Reading a Nanobody Interface on a BRCA1 Central Domain Protein, One Mutation at a Time

The site on this target poses a mixed chemical problem. Two arginines carry positive charge on strands that also present greasy side chains, threonines and serines, while a nearby loop offers its backbone. A binder must satisfy charge, bury hydrophobic surface and respect polar neighbors, all within a small area. The target is Next to BRCA1 central domain-containing protein, from a marine sediment metagenome, and the binder is a nanobody.

Target sequence: MSIENMKVTWLTDDTIRACATFRDYEEELTDPPTQLITYYDPEGLAHGTASHGTMNPGSISLGHWCNDFPIPAAGPTGDWKLSWRVTYTAGGGTFPVREIAHFKVADP
Starting nanobody sequence: EVQLLESGGGLVQAGDSLRLSCAASGRTSSLYLMGWFRQAPGKEREFVAAINWKRGSTYYADSVKGRFTISRDNAKNTVYLQMNSLKPEDTAIYYCAADEDVTTDGELWEQFVEYWGQGTQVTVSS

Predicted complex (target, then binder):
């Protein structure tokens, strides 16, 4: 899993689009069977979650997934993060993988 | 680095109540979500209930709504499952679960749970 380039800084009331590319162990594009993404503010409080079935826009193409998250108009401003978790099936087993991406939220 | 220890299981009659406890120890300050799953003989493990440590929000499977209540004692790092109006179909091994991420989808959460307890048996006779 590779979270794609995001803007370093976003504004309150913006919608952040986070995207990821997924490949199997043979480096082929693949869709993960399950996903969970959660957005955390600077104090560690969760502000939103999305799953495989609720991601929007969701799948763009094979192995390419995006989720839009509306940043609260009230903030808080500061260093936010997202946690993107997926499961992979490999070698007869299923296992979770997590990636963290950091971004800043500022006032307009 | 979190350990979960369940207690409170047992044999009861239909219509009775039981309270399960799950004590968390270790690096408990990182926990965001705790809850319960159950597995009846010959069936898949299913979500029962969860509580968000930060917001206090609770989530329940439809099969237990109105009968089960999840709660937390912050001082003891303990989560409780109050089970009322028990039915024979509630018979299962009940597993405590904990996670450092939050979700509102308990069915999905099973695949991502970071810490599991050993389970406690609840048997409801007719």
């Amino acid at each position: 899993m590779s979270i794609e380039n995001m803007k370093v800084t976003w504004l309150t009331d913006d919608t952040i689009r986070a995207c990821a590319t997924f490949r199997d162990y043979e480096e082929e594009l693949t869709d993960p069977p399950t996903q969970l993404i959660t957005y955390y503010d600077p104090e560690g409080l969760a502000h939103g979650t999305a799953s495989h079935g609720t991601m929007n826009p969701g799948s763009i193409s094979l192995g390419h997934w995006c989720n839009d998250f509306p940043i609260p108009a009230a903030g808080p401003t500061g260093d936010w993060k997202l946690s993107w978790r997926v499961t992979y099936t490999a070698g007869g087993g299923t296992f979770p993988v997590r990636e963290i991406a950091h971004f800043k939220v500022a006032d307009p | 680095e979190v350990q979960l220890l369940e207690s409170g299981g047992g044999l009861v009659q239909a219509g009775d109540s039981l309270r399960l406890s799950c004590a968390a120890s270790g690096r408990t300050s990182s926990l965001y979500l705790m809850g319960w799953f159950r597995q009846a003989p010959g069936k898949e493990r299913e979500f029962v209930a969860a509580i968000n440590w930060k917001r206090g929000s609770t989530y329940y499977a439809d099969s237990v709504k109105g009968r089960f209540t999840i709660s937390r004692d912050n001082a003891k790092n303990t989560v409780y499952l109050q089970m009322n109006s028990l039915k024979p179909e509630d018979t299962a091994i009940y597993y405590c679960a904990a996670d450092e991420d939050v979700t509102t989808d308990g069915e999905l959460w099973e695949q991502f749970v970071e810490y599991w307890g050993q389970g406690t048996q609840v048997t409801v006779s007719s």

Residues are numbered sequentially along each chain. Structures and outcomes alike are computed, not measured: a structure prediction model supplies each complex, and each effect comes from comparing how the interfaces score.

In the starting design, most contacts come from the third binding loop, CDR3. Its Phe112 lies against a broad patch of the target that includes Leu36, Val86 and Pro96. Its acids Asp99, Asp101 and Glu114 face the target's Arg85 and Arg98. Tyr32 in CDR1 and Arg55 in CDR2 reach the target's Tyr40 and its Gly44-Leu45 loop. Each trial below changes the working design, the best found so far.

Trial 1 is Gln111Lys, in CDR3. Gln111 hydrogen-bonds to the target's Thr34 and rests against it. The mutation is predicted to be neutral, and the working design stays as it was. Lys111 still touches Thr34 but loses the hydrogen bond. Elsewhere, the binder's Asp99 and Glu100 gain salt bridges with Arg98, which may offset that loss.

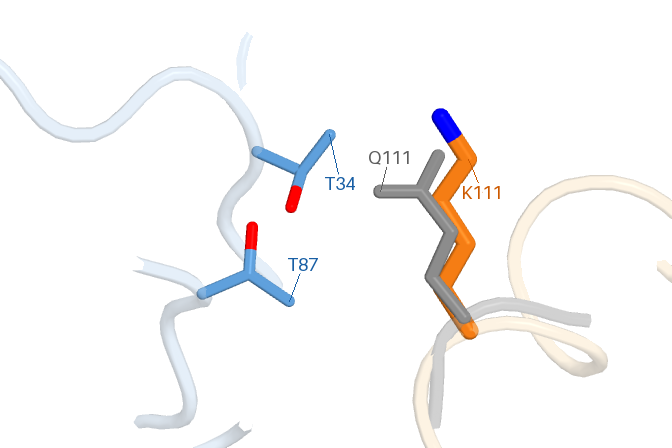
Gln111Lys near the target's Thr34 and Thr87, with the old side chain in gray, the new one in orange and the target's residues in blue. In every panel, a dashed line is a polar contact in that particular model; the text counts only contacts that most of the models share.

Trial 2 is Phe112Arg. Phe112 is the hydrophobic center of CDR3, touching Thr34, Gln35, Leu36, Arg85, Val86, Thr87 and Pro96 of the target, while its backbone hydrogen-bonds to Arg85. The calculation strongly disfavors the change, and it is dropped. The model no longer places the complex with confidence, so there are no new contacts to compare. A likely reason is that a positive charge suits neither the greasy patch nor the neighboring Arg85.

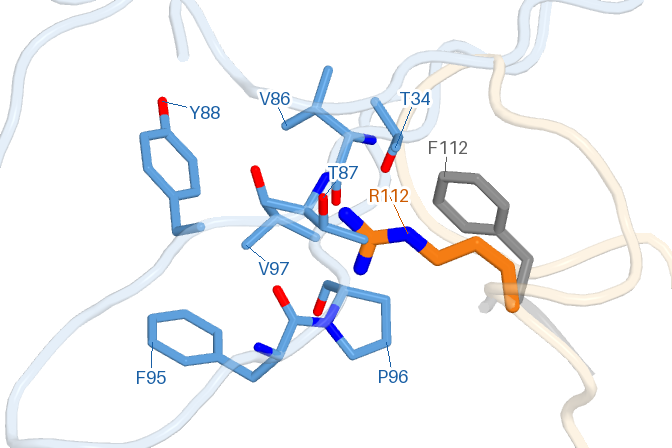
Phe112Arg laid onto the earlier design's pose, with the target's Thr34, Val86, Thr87, Tyr88, Phe95, Pro96 and Val97.

Trial 3 is Asp99Glu, which keeps the negative charge and lengthens the side chain. Asp99 forms a salt bridge with the target's Arg85. The result is a large predicted loss, so Asp99 stays. Again the model settles on no reliable arrangement. Since the charge is unchanged, the extra length is the likelier culprit, though no contacts are available to confirm it.

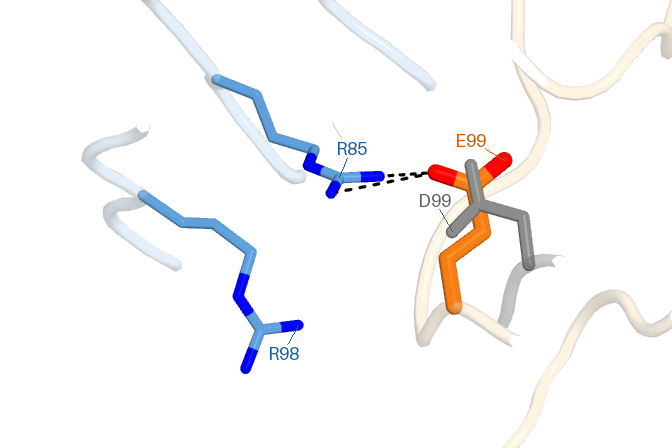
Asp99Glu beside the target's Arg85 and Arg98.

Trial 4 returns to position 112 with Phe112Tyr, which keeps the aromatic ring and adds a hydroxyl group. The phenylalanine has the same broad contacts as before. The tyrosine underperforms in silico and is not carried forward. It gains hydrogen bonds to the side chain and backbone of Thr34, yet loses its contact with Gln35 and its own backbone bond to Arg85, and Thr103 of the binder leaves Leu36. The new polar bonds apparently do not repay what is lost around this hydrophobic patch.

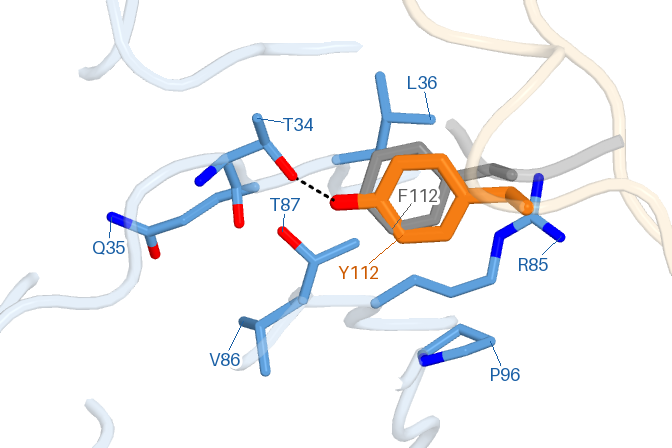
Phe112Tyr among the target's Thr34, Gln35, Leu36, Arg85, Val86, Thr87 and Pro96.

Trial 5 is Asp101Tyr, in the middle of CDR3. Asp101 forms salt bridges with both Arg85 and Arg98 and hydrogen-bonds to Tyr40 and Ser83 of the target. The mutation is predicted to be strongly deleterious, and Asp101 is kept. No dependable pose emerges. The probable cause is the loss of a negative charge that serves two arginines at once.

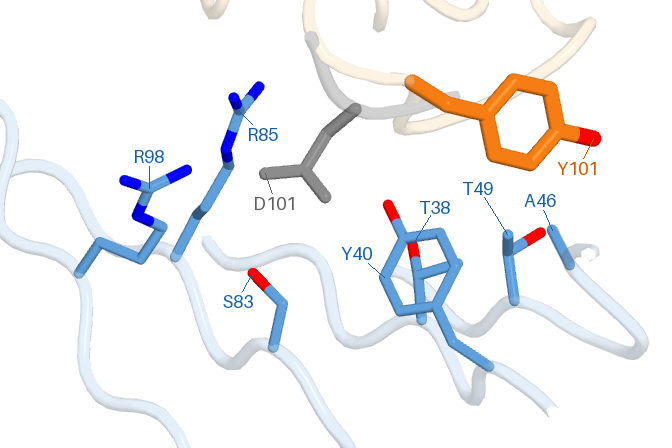
Asp101Tyr near the target's Thr38, Tyr40, Ala46, Thr49, Ser83, Arg85 and Arg98.

Trial 6 is Glu114Asp, near the end of CDR3, a shortening that preserves charge. Glu114 forms a salt bridge with the target's Arg98. The aspartate outperforms in silico and joins the working design. It keeps the salt bridge, and Asp99 now pairs with Arg98 as well, although Phe112 loses its backbone hydrogen bond to Arg85. The shorter acid may let the two negative side chains share Arg98.

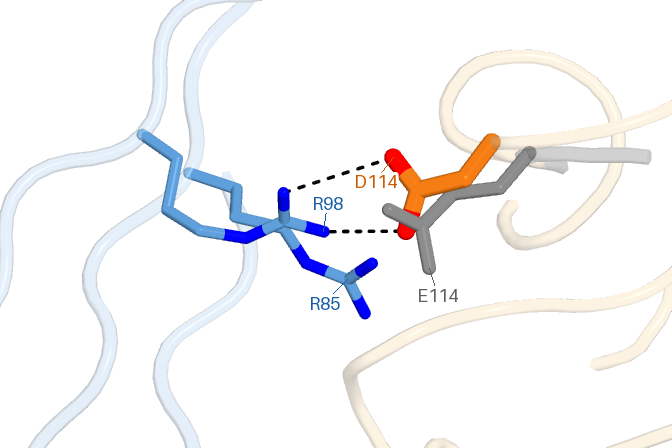
Glu114Asp facing the target's Arg85 and Arg98.

Trial 7 is Gly106Thr, at a CDR3 position with no steady contact to the target. The change is favored by the calculation and is carried forward. Thr106 makes no steady contact either; the only recorded difference is that neighboring Asp105 now rests against the target's Ser51. Any benefit is therefore indirect, and the contacts explain little of it.

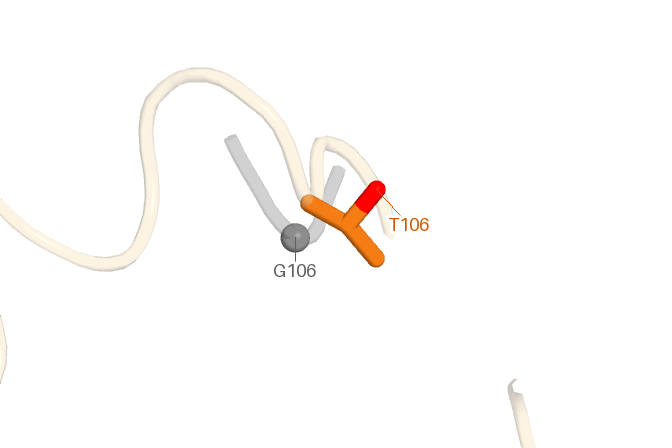
Gly106Thr in CDR3, where no target residue is close enough to be drawn.

Trial 8 is Asp114Ser, testing the aspartate introduced in trial 6, which holds a salt bridge with Arg98. The serine brings a predicted loss, and Asp114 remains. Ser114 has no steady contact with the target, and Asp99 also lets go of Arg98. Serine is small and polar but uncharged, so it cannot replace the ionic pairing.

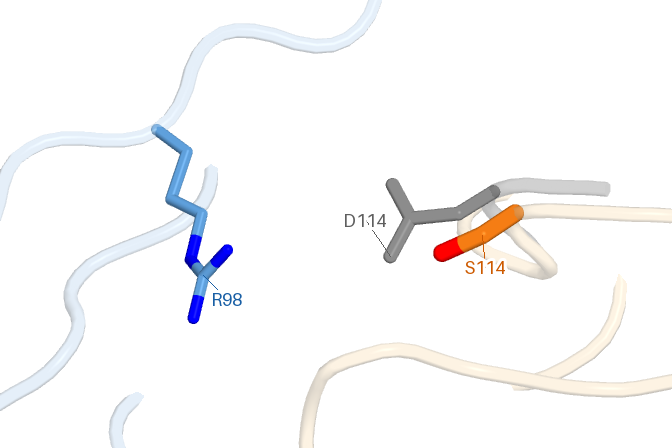
Asp114Ser beside the target's Arg98.

Trial 9 is Tyr32Gln, in CDR1. In the working design Tyr32 lies against the target's Tyr40. The glutamine is predicted to be beneficial and becomes part of the working design. Gln32 keeps the contact with Tyr40 and hydrogen-bonds to the backbone of Gly44; Lys54 in CDR2 gains a bond to that backbone too. A flexible polar side chain seems well suited to this exposed loop backbone.

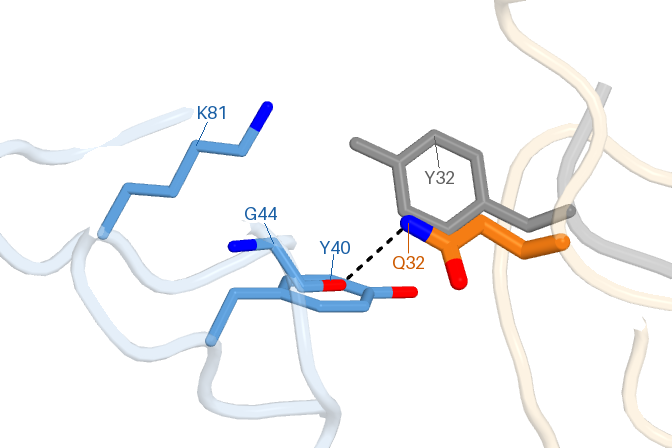
Tyr32Gln near the target's Tyr40, Gly44 and Lys81.

Trial 10 is Asp101Pro. Asp101 still bridges Arg85 and Arg98, hydrogen-bonds to Tyr40 and Ser83, and now also lies against Tyr40. The calculation puts the proline far behind, and it is rejected. The complex is no longer placed confidently. Like tyrosine before it, proline has no charge to offer the arginines.

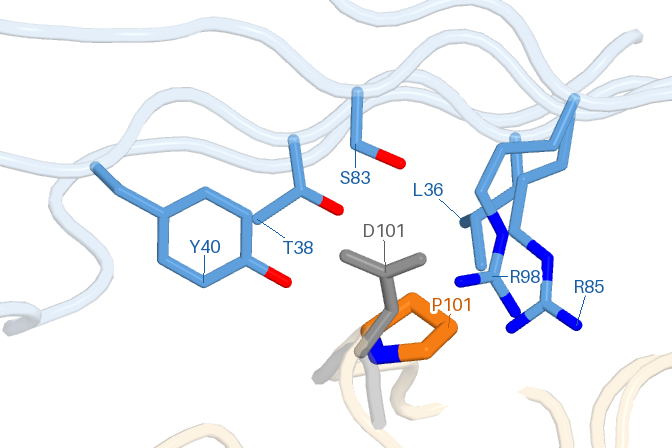
Asp101Pro among the target's Leu36, Thr38, Tyr40, Ser83, Arg85 and Arg98.

Trial 11 is Val102Asn, next door. Val102 hydrogen-bonds through its backbone to Thr38 and Tyr40, and its side chain touches Ala46. The asparagine is disfavored, so the valine stays. Yet every one of these contacts is retained, so they do not explain the result. Perhaps a polar side chain is simply a poorer partner for Ala46.

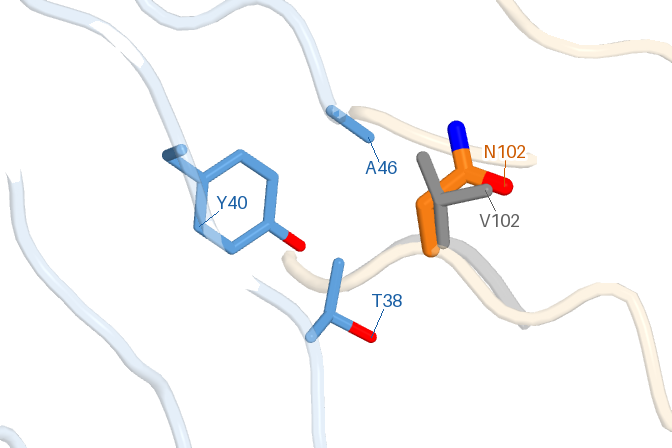
Val102Asn beside the target's Thr38, Tyr40 and Ala46.

Trial 12 is Thr103Ile, at a position where threonine touches the target's Leu36. Despite the added hydrophobic surface, the mutation is predicted to be deleterious and is set aside. Ile103 still meets Leu36, and Asp114 gains a salt bridge with Arg85, but Thr104 loses its hydrogen bond to Thr49 and Asp105 loses its contacts with Ser51. The larger side chain may disturb its neighbors in the loop.

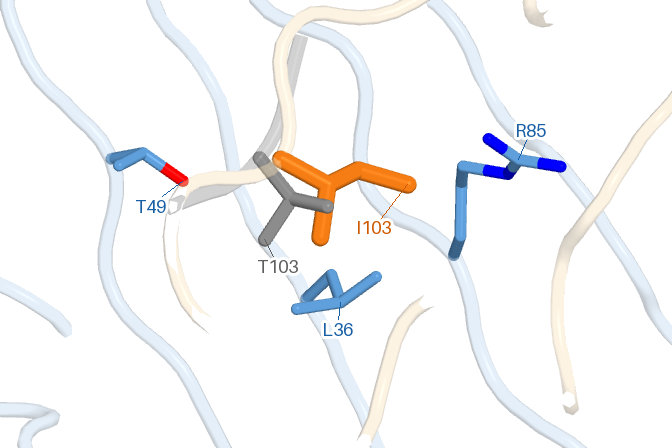
Thr103Ile near the target's Leu36, Thr49 and Arg85.

Trial 13 is Thr103Glu, placing a long, charged side chain against the same Leu36. It too underperforms in silico, and Thr103 is retained. Glu103 keeps the Leu36 contact, while Lys54 loses its bond to the Gly44 backbone, Asp105 leaves Ser51 and Leu108 leaves Thr34. As with isoleucine, greater bulk is a plausible cause.

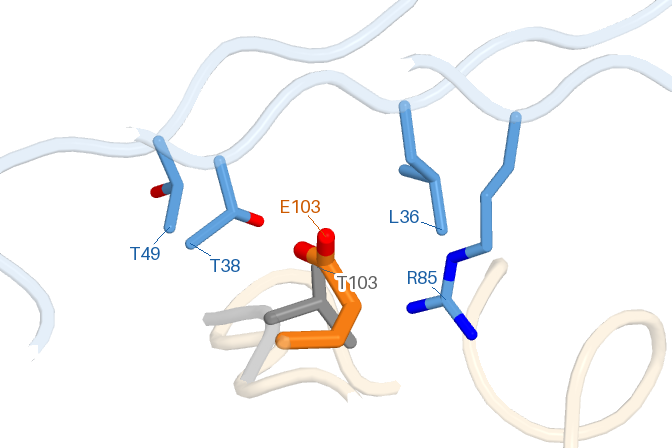
Thr103Glu near the target's Leu36, Thr38, Thr49 and Arg85.

Trial 14 is Asp114Tyr, replacing the acid that pairs with Arg98 by a large aromatic residue. The outcome is a predicted loss, and Asp114 stays. Tyr114 makes only marginal contact with Arg85 and Arg98. Glu100 picks up a salt bridge with Arg98, but Asp99 loses its own. As with serine, the missing negative charge is the likely reason.

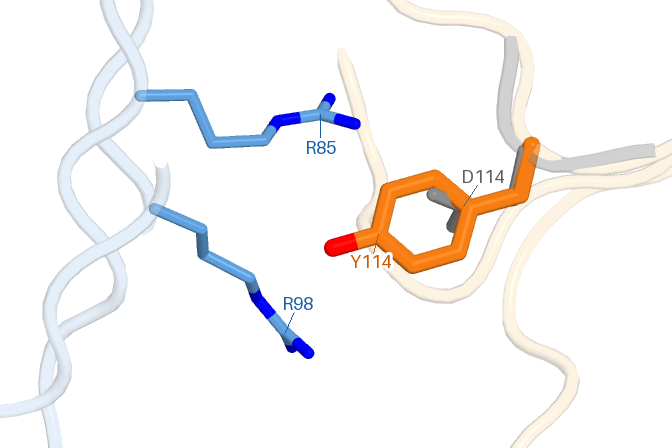
Asp114Tyr facing the target's Arg85 and Arg98.

Trial 15 is Phe112Gln, which puts a polar, uncharged side chain in place of the ring on the hydrophobic patch. It is heavily disfavored, and Phe112 is kept. Gln112 hydrogen-bonds to Thr34 and Arg85 and retains the backbone bond to Arg85, but of the old packing only Thr87 remains. Hydrogen bonds seem unable to make up for the buried aromatic surface.

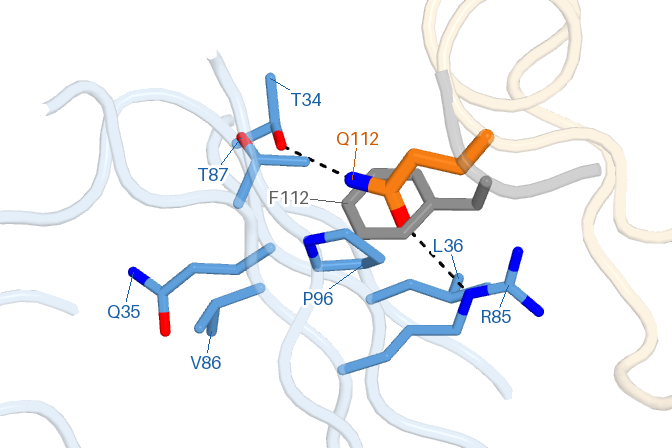
Phe112Gln among the target's Thr34, Gln35, Leu36, Arg85, Val86, Thr87 and Pro96.

Trial 16 is Asp101Ala, which trims the doubly bridging aspartate to a methyl group. A large predicted loss follows, and the mutation is discarded. The model finds no trustworthy pose. Alanine is small, so bulk is unlikely to be the problem; the absent charge and hydrogen bonds are.

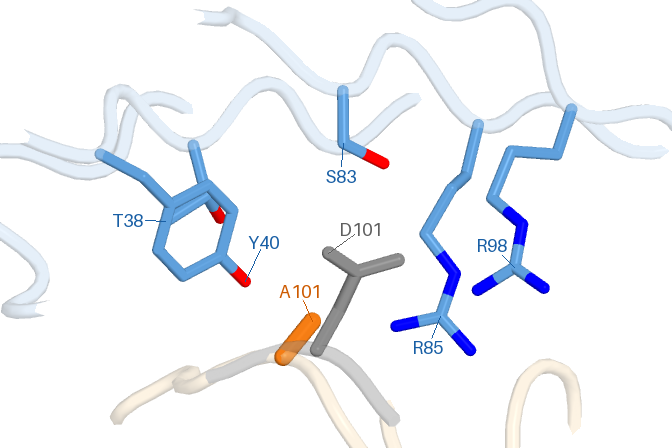
Asp101Ala near the target's Thr38, Tyr40, Ser83, Arg85 and Arg98.

Trial 17 is Asp101Leu, which sets a greasy side chain before the two arginines. It is predicted to be severely deleterious, leaving the working design unchanged. This time contacts can be read: Leu101 touches Ser83, Arg85 and Arg98, but the salt bridges and hydrogen bonds are gone, as are the Gln32 and Lys54 contacts with Tyr40 and Gly44. Touching an arginine is evidently no substitute for neutralizing it.

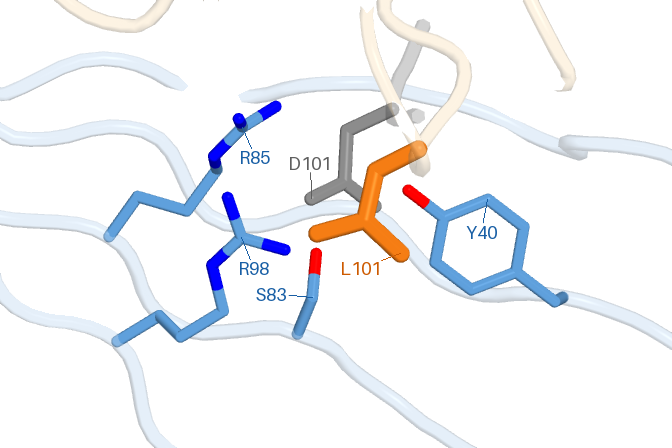
Asp101Leu beside the target's Tyr40, Ser83, Arg85 and Arg98.

The best design overall is therefore the start plus Tyr32Gln/Gly106Thr/Glu114Asp. Together these give a large predicted gain over the starting nanobody, with a confidently modelled interface.

Final nanobody sequence: EVQLLESGGGLVQAGDSLRLSCAASGRTSSLQLMGWFRQAPGKEREFVAAINWKRGSTYYADSVKGRFTISRDNAKNTVYLQMNSLKPEDTAIYYCAADEDVTTDTELWEQFVDYWGQGTQVTVSS

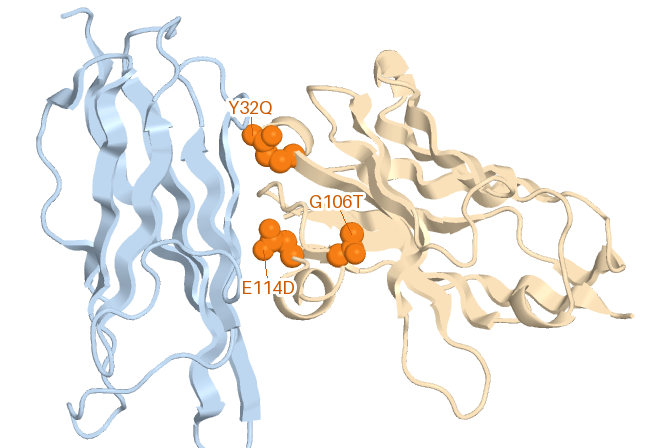
The whole final complex, with the target in pale blue, the binder in pale orange and the side chains that differ from the start as orange spheres.

What does this target want from a binder? Above all, the predictions favor negative charge before Arg85 and Arg98. Aspartate at 101 is the firmest requirement, since tyrosine, proline, alanine and leucine all fail badly there. At 114 an acid is also preferred, with aspartate ahead of glutamate, and both serine and tyrosine behind. At 99 aspartate is favored over glutamate, the only alternative tried.

The patch around Leu36, Val86 and Pro96 calls for a phenylalanine at 112: tyrosine costs something, glutamine and arginine far more. Threonine at 103 and valine at 102 are best left alone, the latter on the evidence of a single mutation. Near the Gly44 backbone, glutamine at 32 is preferred to tyrosine. Threonine at 106 helps for reasons the contacts leave mostly open, and lysine at 111 changes little. Lys54, Arg55 and Leu108 also touch the target but were never varied, so their importance remains untested. The things to avoid are losing an acid that faces the arginines, placing polar or charged groups on the hydrophobic patch, and adding bulk at 103.